# Edits to a minibinder against the glycine reductase component B gamma subunit

The target is the gamma subunit of bacterial glycine reductase complex component B.

Target sequence: MIKVVHYINQFYAGIGGEEMAHIEPEVREGFVGPGMGLNGLLKKDGAEIVATVICGDSYFGENMEEAEAKILEMVKKQEPDLFVAGPAFNAGRYGVACGAICKAVNEKLGVPVMTAMYKENPGADMYKKSAYIVETRNSAVGMRQALPAMAKLALKLAKGEEVGTPAEDGYMPRGIRKNYFATDRGAKRAVEMLVKKLKGEEFVTEFPMPDFDRVDPQPAVKDITKAKIAIVTSGGIVPKGNPDHIESSSASKIGKYDIEGLMDLTSETHETAHGGHDPVYANEDPDRVIPVDVLREFEKEGKIGSLHRYFYSTVGNGTAVASSKKFGAETAKELVADGVDAVILTST

Starting binder, the first template: GIQEVINQLRDILENADLDEEAKQLVIQAIEILQQLKEKYGDDENTQAVLEVPEDGNHLVVVLFGIKPDGDTVLIVIEILLAGKKSLKVEIETY

Predicted complex (target, then binder):
Amino acid sequence: MIKVVHYINQFYAGIGGEEMAHIEPEVREGFVGPGMGLNGLLKKDGAEIVATVICGDSYFGENMEEAEAKILEMVKKQEPDLFVAGPAFNAGRYGVACGAICKAVNEKLGVPVMTAMYKENPGADMYKKSAYIVETRNSAVGMRQALPAMAKLALKLAKGEEVGTPAEDGYMPRGIRKNYFATDRGAKRAVEMLVKKLKGEEFVTEFPMPDFDRVDPQPAVKDITKAKIAIVTSGGIVPKGNPDHIESSSASKIGKYDIEGLMDLTSETHETAHGGHDPVYANEDPDRVIPVDVLREFEKEGKIGSLHRYFYSTVGNGTAVASSKKFGAETAKELVADGVDAVILTST
Amino acid sequence: GIQEVINQLRDILENADLDEEAKQLVIQAIEILQQLKEKYGDDENTQAVLEVPEDGNHLVVVLFGIKPDGDTVLIVIEILLAGKKSLKVEIETY
Repeated sequence: MIKVVHYINQFYAGIGGEEMAHIEPEVREGFVGPGMGLNGLLKKDGAEIVATVICGDSYFGENMEEAEAKILEMVKKQEPDLFVAGPAFNAGRYGVACGAICKAVNEKLGVPVMTAMYKENPGADMYKKSAYIVETRNSAVGMRQALPAMAKLALKLAKGEEVGTPAEDGYMPRGIRKNYFATDRGAKRAVEMLVKKLKGEEFVTEFPMPDFDRVDPQPAVKDITKAKIAIVTSGGIVPKGNPDHIESSSASKIGKYDIEGLMDLTSETHETAHGGHDPVYANEDPDRVIPVDVLREFEKEGKIGSLHRYFYSTVGNGTAVASSKKFGAETAKELVADGVDAVILTST
Repeated sequence: GIQEVINQLRDILENADLDEEAKQLVIQAIEILQQLKEKYGDDENTQAVLEVPEDGNHLVVVLFGIKPDGDTVLIVIEILLAGKKSLKVEIETY
């Protein structure tokens, strides 16, 4: 039987509203409040809420370190297979508490974690990288939709099943870059998308990319093993020090950077100038955005003809969309002139 | 429980600046909750909360109950207090 621990605030525990928001952490056996509905869905698939942890939103917000420590001890004692918090909807302090506790439980106890809240809840942006967050409406009117969505994802996490895309499994995009359509998949999927494009197939990327004004259609490549491939990105990867001063948002220029003889991009040689994504992630390994290592491997294996000597980099955030379109068209003309047969378009 | 939500709605009737149409919808919600209290009881197997969103334009009652057969019922009552006023009840059984 899969053991679930559920976190709710004082309001959903039926203790009270703001006048009771000062209560300290406590634990109850079994399910409480929204946990009644969640447990009803979970029990059909061999899972149960064995304990409910409750804390007042004011107590948690004013005593976060102490509250987290008490809650962690309560959760650890239950030896759960899964921890679920919320749903918090648009209750800001509650959403922040749900996210914070999920992060602490996952990091300290190694238990899979999830929560649920409205996209504008401050807890969502703060903690979407630390826990799966099911998107809800902005009020409890959405409880009927939230509980089934939470139960479905909860069962996947508890069983160790692979979680699909945000659209497939109903959680908010986590901001962890995944090539093609999954976070942290690496550049191999970007090359697979390129192969589909070279064969005249349409492709779809999970993330918006700057529209480099329509590149003239490349002729169908009959033999990709002889094709010259170039990388173009809106992810802002530049040599360390940003020598062309590419702006962190709405960049006014595109950088052209030499990779002849390079087998890999590293945090010691390259960095991101992009201000609209997590620069720590790209700076840890620039190949997460510019897949030089994978394309060099394919070049060695004869799966592509060659990797073009240069990659092209800009930042395509905000009001500079028209400028990005102009630079895309100019870059495309240069690539055709250089004999490039196909382009990999990447972003953060 | 349910009775506490009924009391909160009565306080809103007495203390909030509601027009007559809005008052009638709150009264209807109270009547529905009284019927649900009689049907499901008002003990630890039944819980209800009243959400008052900050915009002041609606009230939301969420009720959970465990039926004698072990099935769970979720009832959501939304009361729109502004614009085109209405009362909506949604029921789900698990």

All structures and effects on binding reported here come from computation, not from experiment.

## 1. Glu51→Asp/Leu74→Phe

Binder Glu51 lies against target Ser139 and Ala140 and hydrogen-bonds to the Ala140 backbone, while binder Leu74 contacts target Met143 and Arg144. Here the paired edits sharply lower predicted binding.

The mutant cannot be placed reliably on the target. Aspartate may be too short for the hydrogen bond, or phenylalanine too bulky, but the two effects cannot be separated.

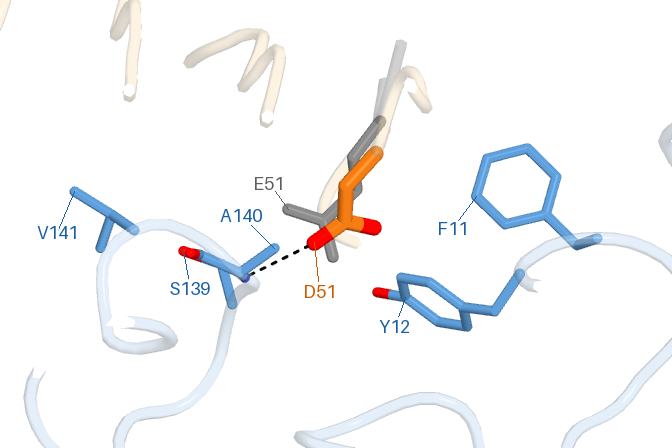
Glu51→Asp near target Phe11, Ser139 and Ala140, with the old side chain in gray, the new one in orange and target residues in blue. The close-ups each come from a single predicted structure, whose polar contacts are dashed; the text follows the consensus of the predictions, so the two can differ.

## 2. Gly70→Ala

The backbone of binder Gly70 hydrogen-bonds to target Lys43. Against the target, Gly70→Ala is predicted to make for a far worse binder.

No dependable bound arrangement emerges. Glycine allows backbone angles unfavorable to alanine, and this hydrogen bond may rely on them.

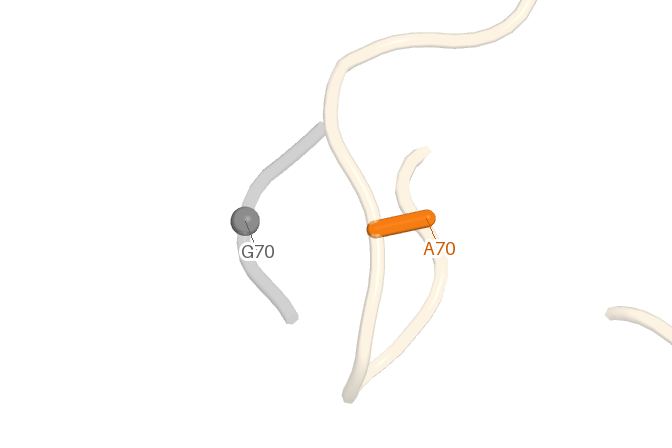
Gly70→Ala, with the mutant laid onto the template's pose and no target residue near enough to draw.

## 3. Thr46→Asn/Tyr94→Glu

Binder Thr46 only grazes target Met36, whereas the binder's terminal Tyr94 rests on target Gly37, Gly40 and Leu41. This mutant is modelled as a much weaker binder than the template.

Its position on the target is uncertain. Trading an aromatic ring for a carboxylate on a nonpolar helix surface is a plausible cause, although neither edit is tested alone.

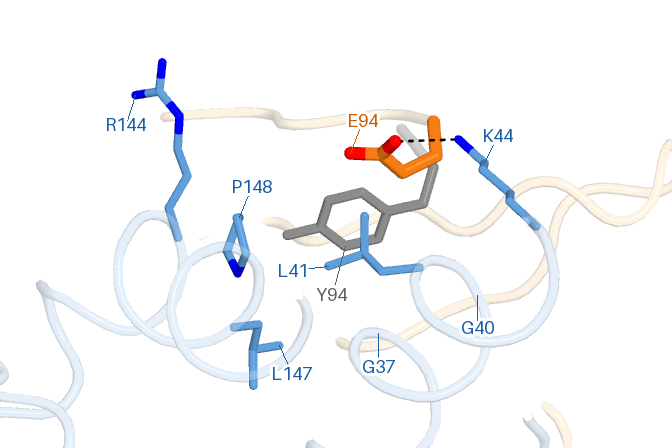
Tyr94→Glu among target Gly37, Gly40, Leu41 and Leu147.

## 4. Phe64→Ser

Phe64, on the binder's second strand, contacts target Gly33, Pro34, Met36, Gly37, Met143 and Leu147. Here Phe64→Ser lowers computed binding.

Serine retains only Met36, and the binder shifts. A small polar side chain probably leaves this hydrophobic hollow between target helices unfilled.

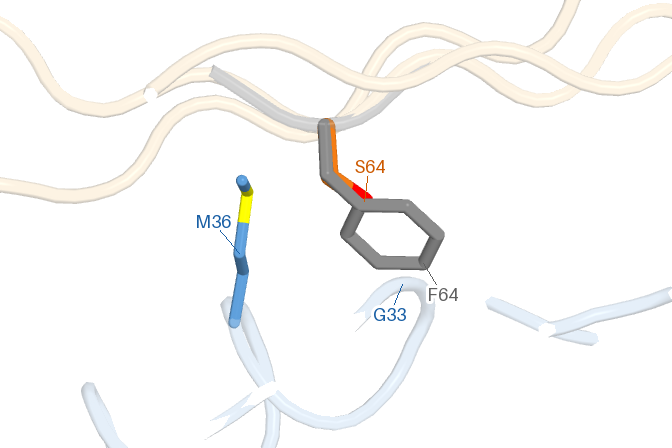
Phe64→Ser beside target Gly33 and Met36, with the template laid onto the new pose.

## 5. Gln47→Phe

Gln47, on the binder's first strand, hydrogen-bonds to the backbone of target Gly33 and touches Met36. Against the target, Gln47→Phe makes for a far better predicted binder, which becomes the template.

The ring keeps contact with Gly33 and Met36 and adds target Tyr12 and Gly14, while binder Glu51 gains target Phe11. Broader packing on an aromatic and glycine-lined surface appears to outweigh the lost hydrogen bond.

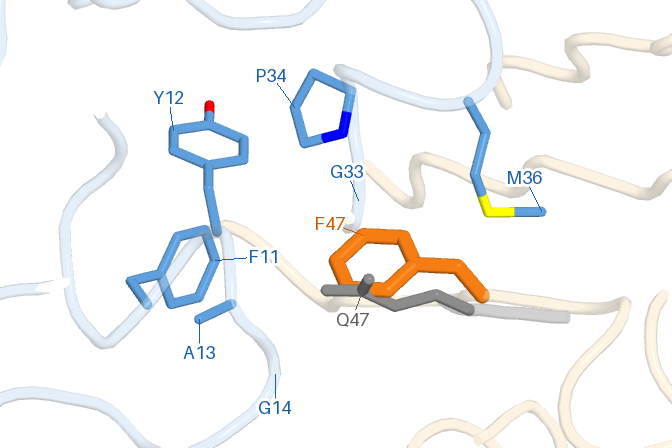
Gln47→Phe with target Tyr12, Gly14, Gly33 and Met36.

## 6. Asn45→Phe

Asn45 sits in a binder loop, in marginal contact with target Met36. The Asn45→Phe mutant is expected to bind more weakly than the template.

The new ring finds no stable partner. Binder Thr72 gains a hydrogen bond to the target Met36 backbone, but binder Phe47 loses target Gly14 and Met36, and binder Val62 loses target Met143. Bulk at this edge may unsettle packing elsewhere.

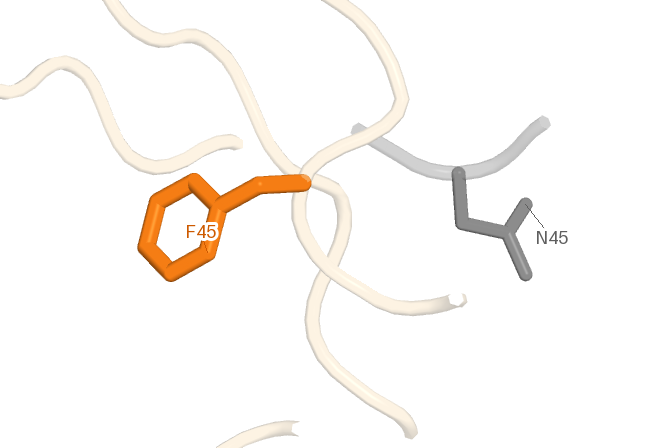
Asn45→Phe, with the template laid onto the new pose and no target residue within drawing range.

## 7. Asp71→Lys/Thr72→Val

On the binder's third strand, Asp71 has no lasting target contact and Thr72 leans on target Met36. Here the two edits keep predicted binding about steady, and the template is retained.

Lys71 also lacks a steady partner and Val72 still meets Met36, though binder Glu51 loses target Phe11. Valine resembles threonine in shape, which probably preserves the fit.

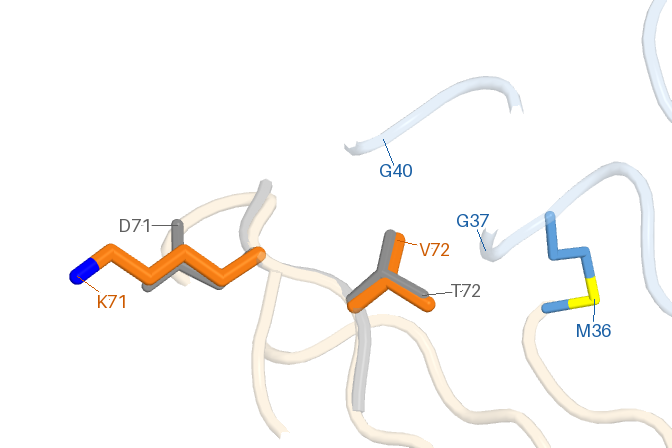
Asp71→Lys/Thr72→Val with target Met36, Gly37 and Gly40.

## 8. Glu51→Phe

In the template, binder Glu51 contacts target Phe11 and Ala140 and hydrogen-bonds to the Ala140 backbone. Against the target, Glu51→Phe is computed to make for a much worse binder.

Phe51 merely brushes target Phe11 and Ser139, and binder Val60 loses target Ala140. The likely cost is a hydrogen bond given up with little packing in return.

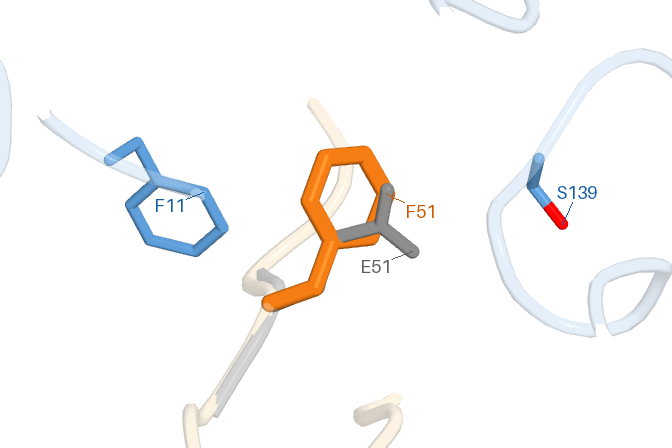
Glu51→Phe near target Phe11 and Ser139, with the template laid onto the new pose.

## 9. Gly65→His/Ile91→Glu

Binder Gly65 and Ile91 make only glancing contact with target Met36 and Arg144, respectively. This mutant is predicted to be a stronger binder than the template and replaces it.

Both new residues remain peripheral, while binder Thr72 gains a hydrogen bond to the target Met36 backbone. The benefit may be indirect and cannot be assigned to either edit.

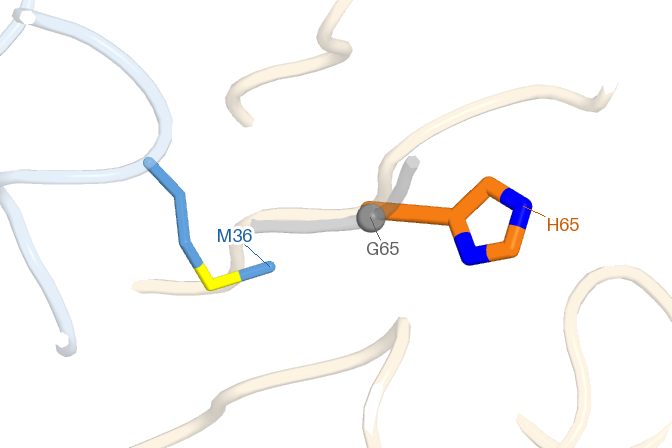
Gly65→His and target Met36.

## 10. Phe64→Tyr/Tyr94→Met

Binder Phe64 fills the hollow reaching from target Gly33 to Met143 and Leu147. Binder Tyr94 contacts target Gly37 and Leu41 and hydrogen-bonds to the Arg144 backbone. Here the edits greatly lower modelled binding.

Tyr64 keeps target Gly33, Pro34 and Met36 but loses Gly37, Met143 and Leu147. Met94 forfeits the hydrogen bond while adding target Leu147 and Pro148, and binder Thr72 gains target Gly37. The hollow may tolerate a hydroxyl poorly, though either edit could be responsible.

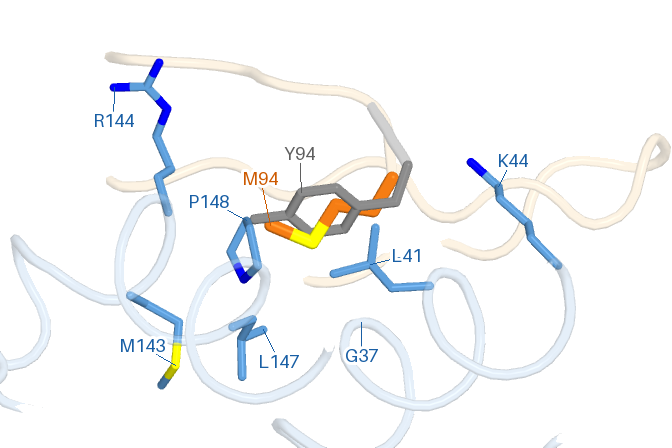
Tyr94→Met with target Gly37, Leu41, Arg144, Leu147 and Pro148.

## 11. Phe47→Met

Binder Phe47 now covers target Tyr12, Ala13, Gly14, Gly33 and Met36. Against the target, Phe47→Met makes for a worse predicted binder.

Methionine reaches only Gly33. As with the original glutamine, a flexible chain seems unable to cover this patch as a flat ring does.

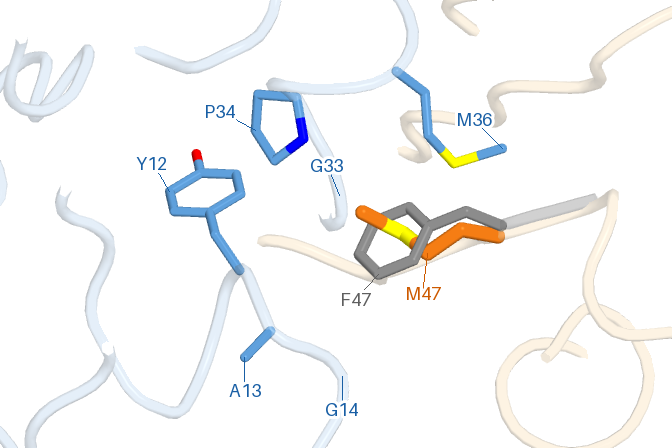
Phe47→Met against target Tyr12, Ala13, Gly14, Gly33 and Met36.

## 12. Thr72→Asn

Binder Thr72 sits against target Met36 and hydrogen-bonds to its backbone. The Thr72→Asn mutant is computed to be a far weaker binder than the template.

The complex is too uncertain to assign contacts. Since valine is tolerated in mutant 7, on an earlier template, a compact β-branched shape may matter more here than polarity.

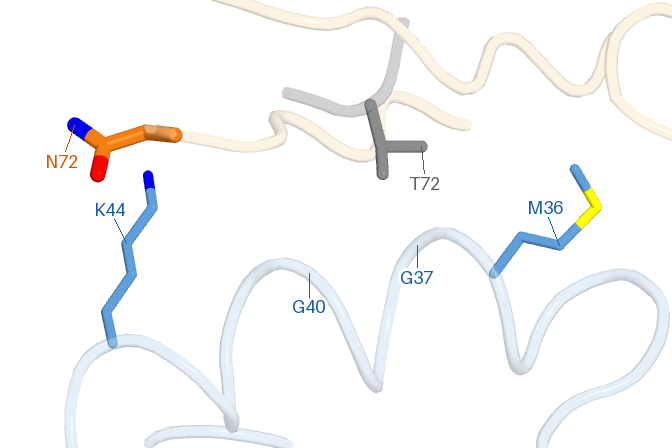
Thr72→Asn near target Met36, Gly37 and Gly40, with the mutant laid onto the template's pose.

## 13. Pro53→Asn

Pro53, in a binder loop, only skims target Ser139. Here Pro53→Asn raises predicted binding, and the edit is kept.

Asn53 makes no persistent target contact, so contacts do not explain the gain. Removing proline's backbone constraint might relax the loop.

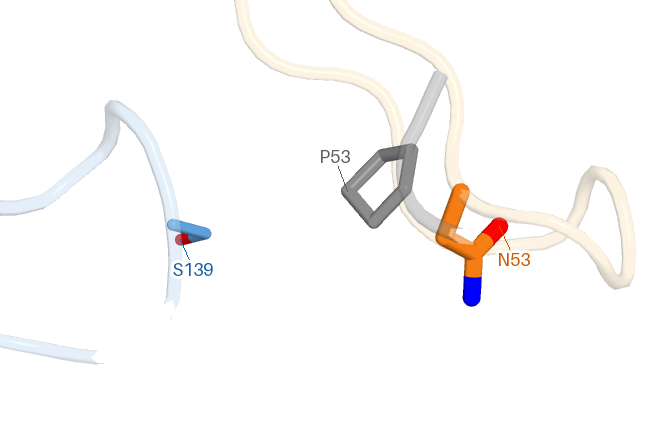
Pro53→Asn and target Ser139.

## Best design and target preferences

The best design carries Gln47→Phe/Pro53→Asn/Gly65→His/Ile91→Glu. Its interface is modelled with confidence, and its predicted binding far exceeds that of the start.

Final sequence: GIQEVINQLRDILENADLDEEAKQLVIQAIEILQQLKEKYGDDENTFAVLEVNEDGNHLVVVLFHIKPDGDTVLIVIEILLAGKKSLKVEEETY

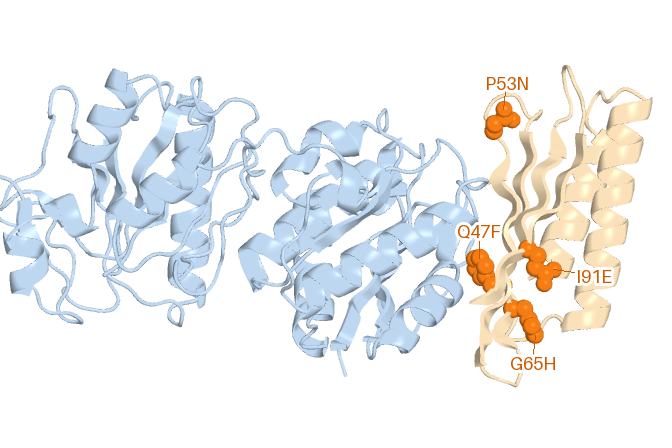
The final complex, with the target in pale blue, the binder in pale orange and side chains that differ from the start as orange spheres.

The predictions favor a β-sheet face with two phenylalanine anchors: binder Phe47 over target Tyr12 to Gly14, Gly33 and Met36, and binder Phe64 between the target's Met36 and Met143 helices. They also favor keeping binder Glu51 for the target Ala140 backbone, Gly70 for target Lys43, and a small β-branched residue at 72 for target Met36.

Binder Leu74, on target Met143 and Arg144, and binder Tyr94, on target Gly37 and Leu41, appear worth retaining, although both are changed only in paired edits. The binder's Val49, Val60, Val62, Ile66 and Val76 add nonpolar contact, and its Glu90 and Glu92 form salt bridges with target Arg144, but none of these is varied. Beyond the main contacts, the predictions prefer binder Asn53 and the His65/Glu91 pair.

They disfavor flexible chains in place of the ring at binder position 47, a small polar residue at 64, even a methyl group at 70, and asparagine at 72. Aromatic bulk appears to help only where the target offers a surface to receive it, and phenylalanine at 45 or 51 is predicted to weaken binding.